Antibody side chains at a helical site on a Bacillales post-transcriptional regulator

Methionine, tyrosine and valine give this site a greasy helical surface, while lysine, asparagine and exposed backbone groups add polar patches. A binder must cover the first without leaving the second buried and short of hydrogen-bond partners. The target is a post-transcriptional regulator from Bacillales, and the binder is an antibody Fv.

Target sequence: MEMHHWYAQVASLCESKAEEFGLLGYENVGPKDIWECVVSTYKQEPPLHQLVNDILSLKPNKYMNYLMVQMYKNS

Starting design: VH: QVQLVQSGAEVKKPGSSVKVSCKASGGTADYSSVSWVRQAPGQGLEWMGGINLKKGTTNYAQKFQGRVTITADESTSTAYMELSSLRSEDTAVYYCARLDINILNGDILDVDITIIWGQGTTVTVSS VL: QSALTQPASVSASPGQSITISCTGTSSDVRKYKFLSWYQQHPGKAPKLLIFDISNLMSGVSHRFSGSKSGNTASLTISGLQAEDEADYYCSSLIPPDVYVFGTGTKVTVL

Folding the sequences together gives this model.
């Protein structure tokens, strides 16, 4: 499932979330990292409002859970 | 909860090798790894290397590359660390530590991460 | 060869607060992931207190807290008690699969 066509519409939101994480001590998290984390949870394409809400509600601990799984898969 | 039980204390001569075992009681996880960490008397913790239990891939700290071998036997739920060419400065307590990752309800944002340590194995290297 | 530096010792009286720093020797703060804190009493295996900067493990006293800014993480123990006398280590994952421990800090309760 390809969702990259939505990224342009939410890129600034992903940027804001990444900056929020940086202020909380979670540095080296970019807007694409936020994007990939959120879209990894969908089995099928969500409506845009769900995508927006999921980006806004993403917390650092949830992102770090995702990151731990990804790093373990790739190691 | 998983428990890790390590093999008993060992006294070794310089130039020999030691193989320490770390047996897990119970539990599987979606992803698991085992690390080996040592602590010389009065010194800090030192990571030696680890193994990804699902993939079997290993990684070693540069200081120990070439002297340490980490393996696992899934049929016995046991990980092993073998350190060769022992020197007196290898005298330490050797710990295994296991990281388990369980994905809850198929949601990779909802995971349970646990880290469990073995009781430690004292290895003494003396002439 | 530790990539994480801590003060060798910190002491305070019961009821006071202490802060233990953990500073990466690499200026690239992006290298240090899952910065965590362990407590170790003499003769015991380390115990994980805080996972990933500030997440307190189940059963750990809320007198322990963690934070990080730039290249430096901090463990704070408020309301210091006798049982807090122990060695404390930070740890980090250096991606993809290398772990490092800090140099360790001995906490003394006066």

All structures and binding effects here are predicted by computer, and none is measured at the bench. Antibody residues are marked VH or VL and numbered sequentially along each chain, not by an antibody scheme. Unmarked residues belong to the target. Each design is made from the current lead, initially the starting design.

Design 1. VH S33E alters a CDR-H1 serine resting against Y72, and VL V29K alters a CDR-L1 valine that grazes E27. The pair scores level with the current lead and is not kept. The glutamate hydrogen-bonds to Y72, the lysine lies against E27, and VL K33 and VL K68 gain hydrogen bonds to the target backbone. These bonds may only repay the cost of taking polar groups out of water.

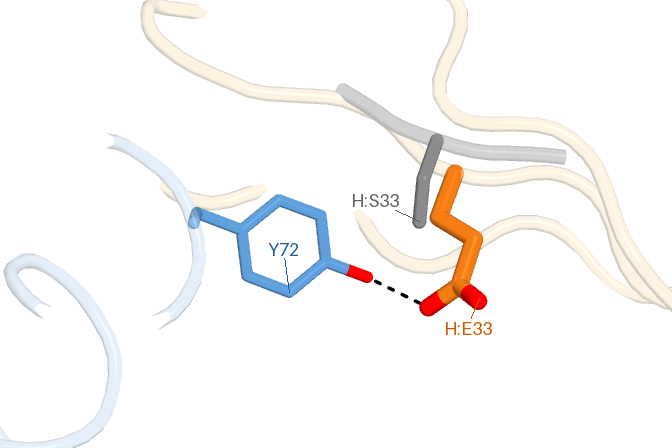
VH S33E beside Y72, with the old side chain gray, the new one orange and target residues blue. The close-ups each come from a single predicted structure, whose polar contacts are dashed; the text counts only contacts that most of the models share.

Design 2. VH S33F puts an aromatic ring in place of the same serine next to Y72. The result is a tie, and serine stays. Phenylalanine also rests against Y72, suggesting that quite different side chains can supply this contact.

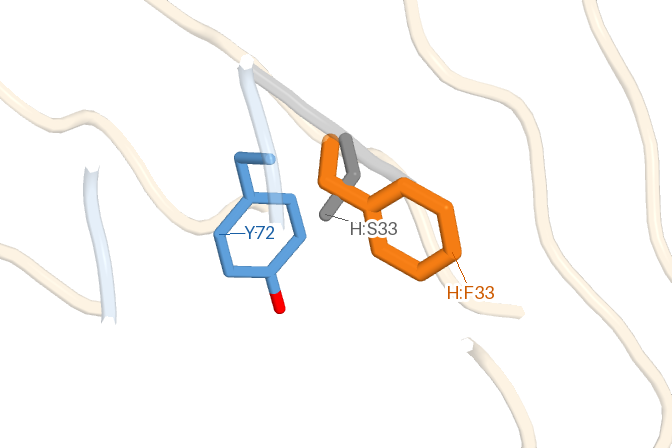
VH S33F beside target Y72.

Design 3. VH D110E lengthens a CDR-H3 aspartate that forms a salt bridge with K62. It scores about the same as the current lead and is set aside. Glutamate keeps the bridge and lies more closely along the lysine, so either length apparently serves.

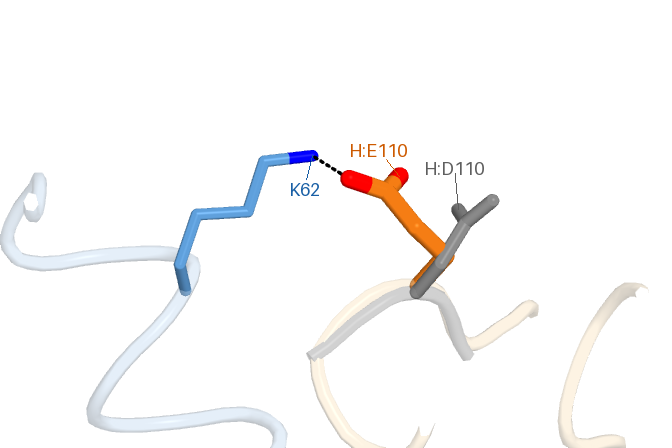
VH D110E with target K62.

Design 4. VH I108V trims one carbon from a CDR-H3 isoleucine touching Y66. The design comes out even, so isoleucine remains. Valine only brushes S40, N65, Y66 and V69, while VH K55 settles against S75. Close contact with Y66 seems dispensable here.

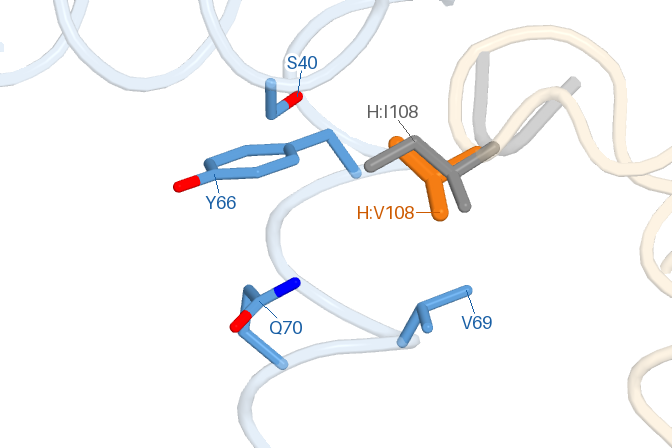
VH I108V among target S40, Y66, V69 and Q70.

Design 5. VH L53W enlarges a CDR-H2 leucine whose backbone hydrogen-bonds to Y72. It scores on a par with the current lead and is not adopted. Tryptophan finds no lasting partner on the target, and VH N52 loses its bond to the Y72 backbone. Those bonds may contribute little overall.

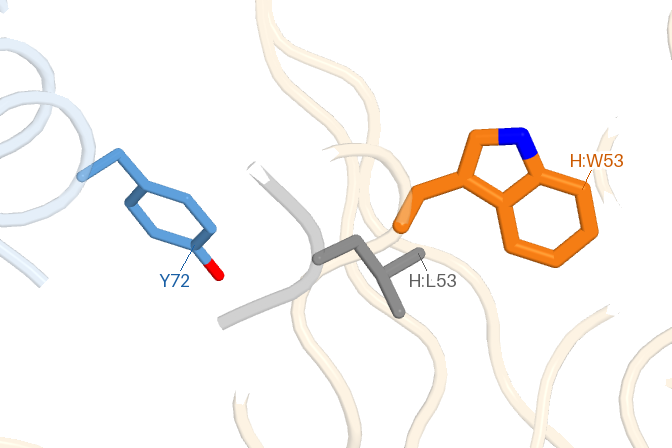
VH L53W near target Y72.

Design 6. VH D30S changes a CDR-H1 aspartate with no consistent target contact, while VH I108V again shortens the residue against Y66. Together they score level with the current lead, and neither is kept. The serine remains unengaged and the valine touches only lightly. The VH K54 backbone gains a bond to Y72, but VH Y31 leaves V69 and the VH D110 salt bridge disappears, hinting that the bridge is not essential.

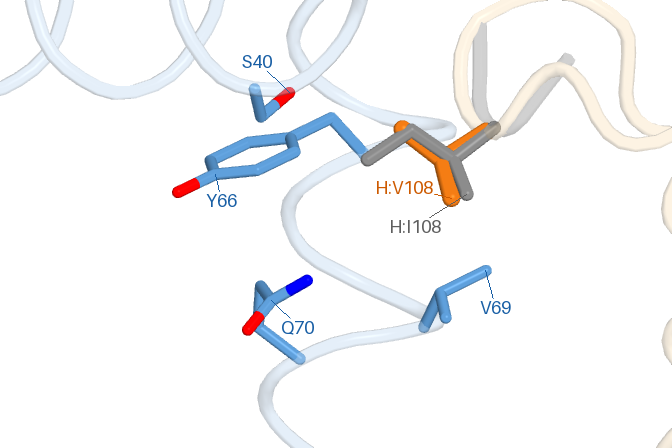
VH I108V with target S40, Y66, V69 and Q70.

Design 7. VL F34G removes a CDR-L1 ring nestled among M64, L67, M68 and M71, and VL S54K replaces a CDR-L2 serine skimming Y26. This design scores below the current lead and is dropped. The complex cannot be modelled reliably, so its contacts are unknown. Losing the ring's hydrophobic cover is a plausible cause, although the lysine could also contribute.

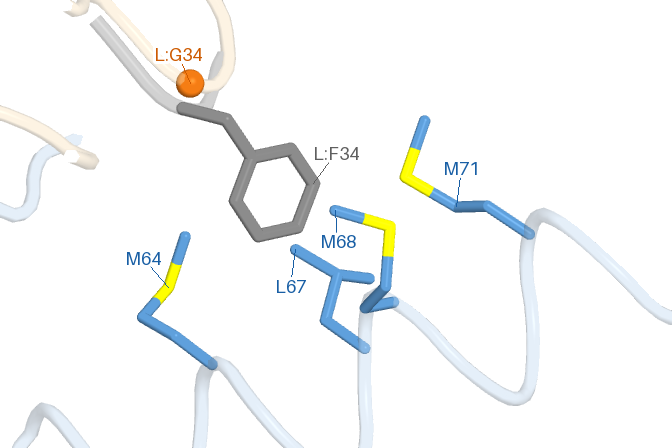
VL F34G laid onto the earlier design's pose, with target M64, L67, M68 and M71.

Design 8. VH I103M exchanges a branched CDR-H3 side chain touching V69 for a flexible one. There is no appreciable change, and the current lead stands. Methionine still meets V69, though VH S33 no longer rests against Y72. Either nonpolar shape appears adequate.

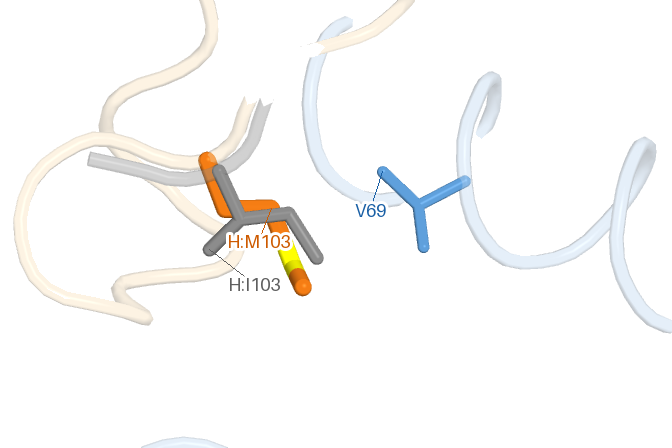
VH I103M beside target V69.

Design 9. VH N52V replaces a CDR-H2 asparagine that lies against Y72 and hydrogen-bonds to S75 and to Y72, including its backbone. Scoring above the current lead, it takes over, and VH V52 is carried forward. Valine itself only grazes S75. However, VH K55 gains a bond to the Y72 backbone, VL I53 meets G25 and VL L93 meets M68, while VH Y31 leaves V69 and VL F51 leaves M68. Valine may spare the cost of burying an amide while the lysine satisfies the target backbone instead.

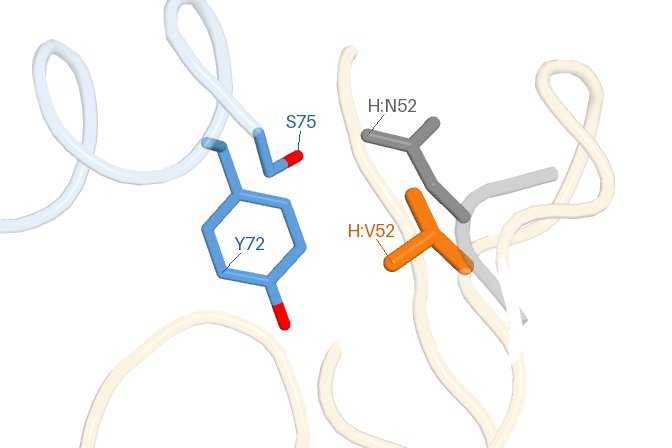
VH N52V with target Y72 and S75.

Design 10. VH L99W enlarges a CDR-H3 leucine that sits against Y72 in the current lead. The tryptophan version scores below it, so leucine stays. The new ring makes only glancing contact with M68 and Y72. Some contacts form elsewhere, but VH V111 loses V69, and VL L93 and VL P95 lose M68. The extra bulk probably disturbs the fit along the helix.

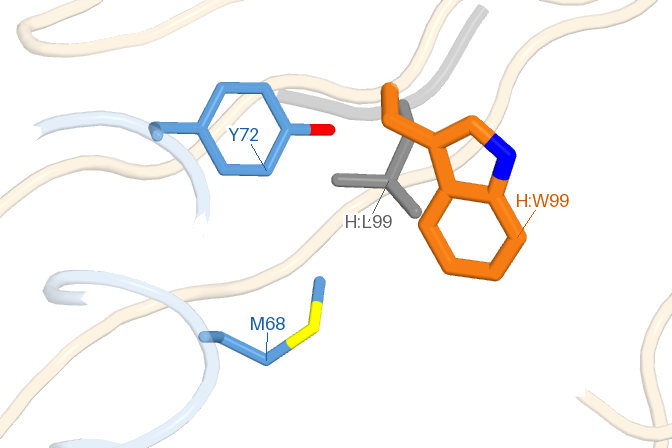
VH L99W with target M68 and Y72.

Design 11. VL F34Y adds a hydroxyl to the ring now covering M64 and M68. It scores alongside the current lead and is not retained. Tyrosine preserves those contacts and hydrogen-bonds to the backbone of both methionines. Among other shifts, VH L109 loses its contact with K62 and its backbone bond to N65, so gains and losses may cancel.

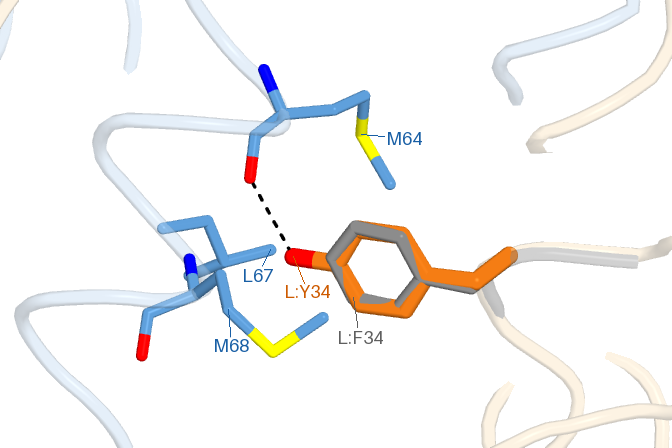
VL F34Y among target M64, L67 and M68.

Design 12. In CDR-H3, VH L109N replaces a leucine that touches T41 and K62 and bonds through its backbone to N65, while VH I113L reshapes a side chain against M68. The combination scores below the current lead and is discarded. Asparagine still reaches T41 and K62, but the N65 bond is gone, and the new leucine merely brushes N65 and M68. VH V111 also loses V69. Added polarity, altered branching or both could be responsible.

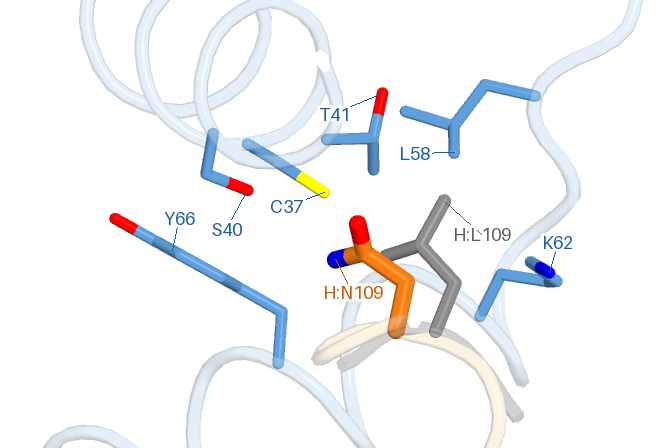
VH L109N among target C37, S40, T41, L58, K62 and Y66.

Design 13. In CDR-L3, VL L93M changes a leucine touching M68, and VL P95G removes a proline ring lying against M68 and M71. This pair scores above the current lead and replaces it, so both edits join VH N52V. Methionine keeps the M68 contact, while glycine scarcely reaches M71. Neighbouring VL P96 now meets M71, and VL D52 gains a hydrogen bond to Y26. A more flexible loop may settle better on the helix, but neither edit can be credited alone.

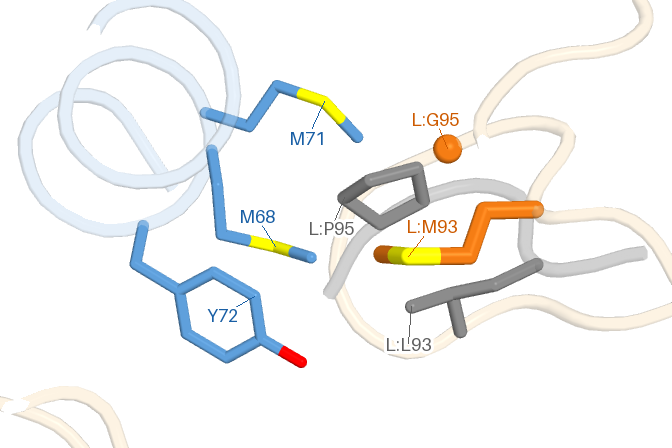
VL L93M and VL P95G with target M68, M71 and Y72.

Design 14. VL M93G strips away the side chain now resting on M68. The result scores below the current lead, and methionine is retained. Glycine makes no persistent contact. Despite gains elsewhere, VH V111 loses V69, VL R30 loses N28 and VL D52 loses its new bond to Y26. Since leucine and methionine both reach M68, this position probably needs nonpolar bulk.

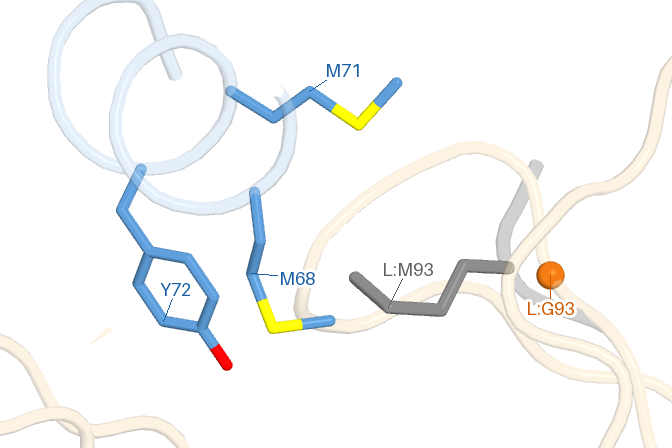
VL M93G with target M68, M71 and Y72.

Design 15. VH K55Y replaces the CDR-H2 lysine that hydrogen-bonds to the backbone of Y72, K73 and S75. It ties with the current lead and goes no further. Tyrosine keeps the K73 bond and leans on S75, while VH L99 loses Y72. Ring contact may compensate for the missing bonds.

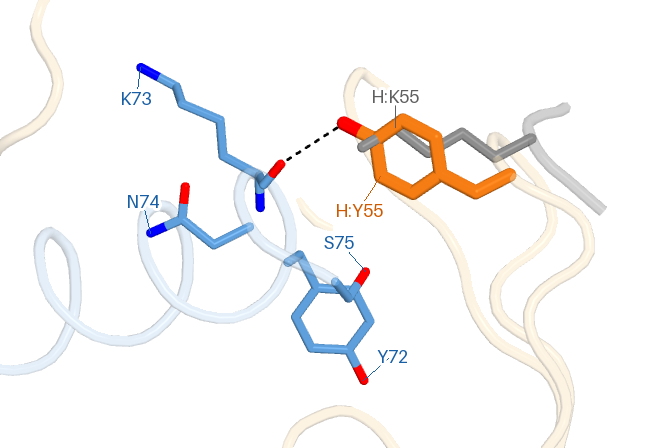
VH K55Y beside target Y72, K73, N74 and S75.

Design 16. VH D110N neutralizes the aspartate, which by now only grazes K62. The design scores level with the current lead, which stays in place. Asparagine touches K62 just as lightly. Together with the glutamate result, this suggests that neither charge nor exact length matters much here.

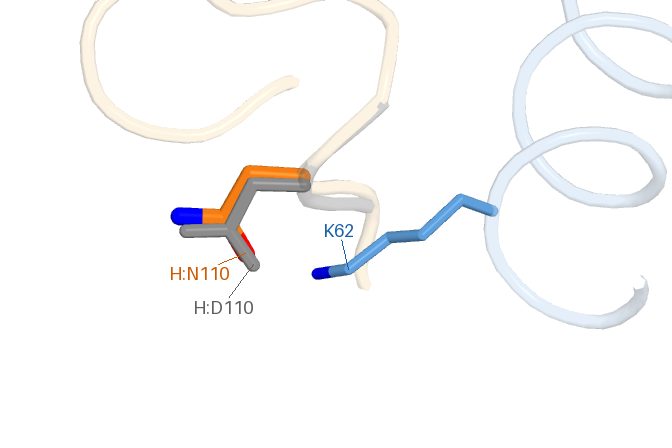
VH D110N with target K62.

The best overall is design 13, carrying VH N52V, VL L93M and VL P95G. It scores far above the starting design in predicted binding, and its interface is modelled with moderate confidence.

Final design: VH: QVQLVQSGAEVKKPGSSVKVSCKASGGTADYSSVSWVRQAPGQGLEWMGGIVLKKGTTNYAQKFQGRVTITADESTSTAYMELSSLRSEDTAVYYCARLDINILNGDILDVDITIIWGQGTTVTVSS VL: QSALTQPASVSASPGQSITISCTGTSSDVRKYKFLSWYQQHPGKAPKLLIFDISNLMSGVSHRFSGSKSGNTASLTISGLQAEDEADYYCSSMIGPDVYVFGTGTKVTVL

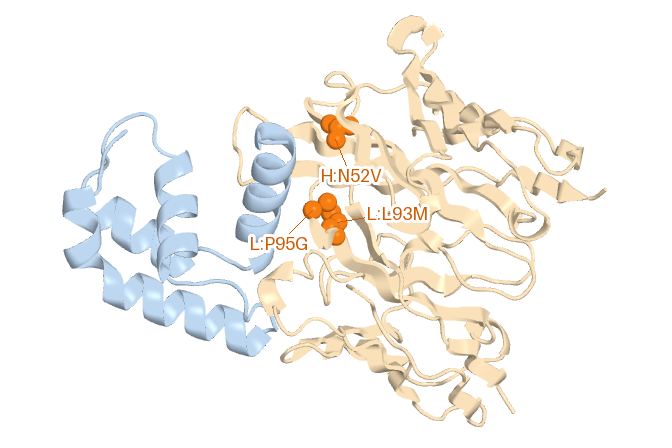
The whole final complex, with the target pale blue, the binder pale orange and side chains that differ from the start as orange spheres.

Against this target, the predictions favor well-fitted nonpolar cover over the helix from M64 to Y72. M68 is central, surrounded by VL F34, VL M93, VH L99, VH I101 and VH I113. The favored pattern is an aromatic ring at VL 34, leucine rather than tryptophan at VH 99, valine rather than asparagine at VH 52, and methionine at VL 93 paired with glycine at VL 95. At the edges, VH L109 covers T41 and K62, VH K55 bonds to the target's terminal backbone, and VL D52 bonds to Y26.

The tested substitutions at VH 33, 53, 55, 103, 108 and 110 make little difference, and an added hydrogen bond does not by itself improve predicted binding. The predictions argue against removing the side chain at VL 93 or crowding VH 99. They also disfavor VL F34G with VL S54K, and VH L109N with VH I113L, though these edits are tested only as pairs.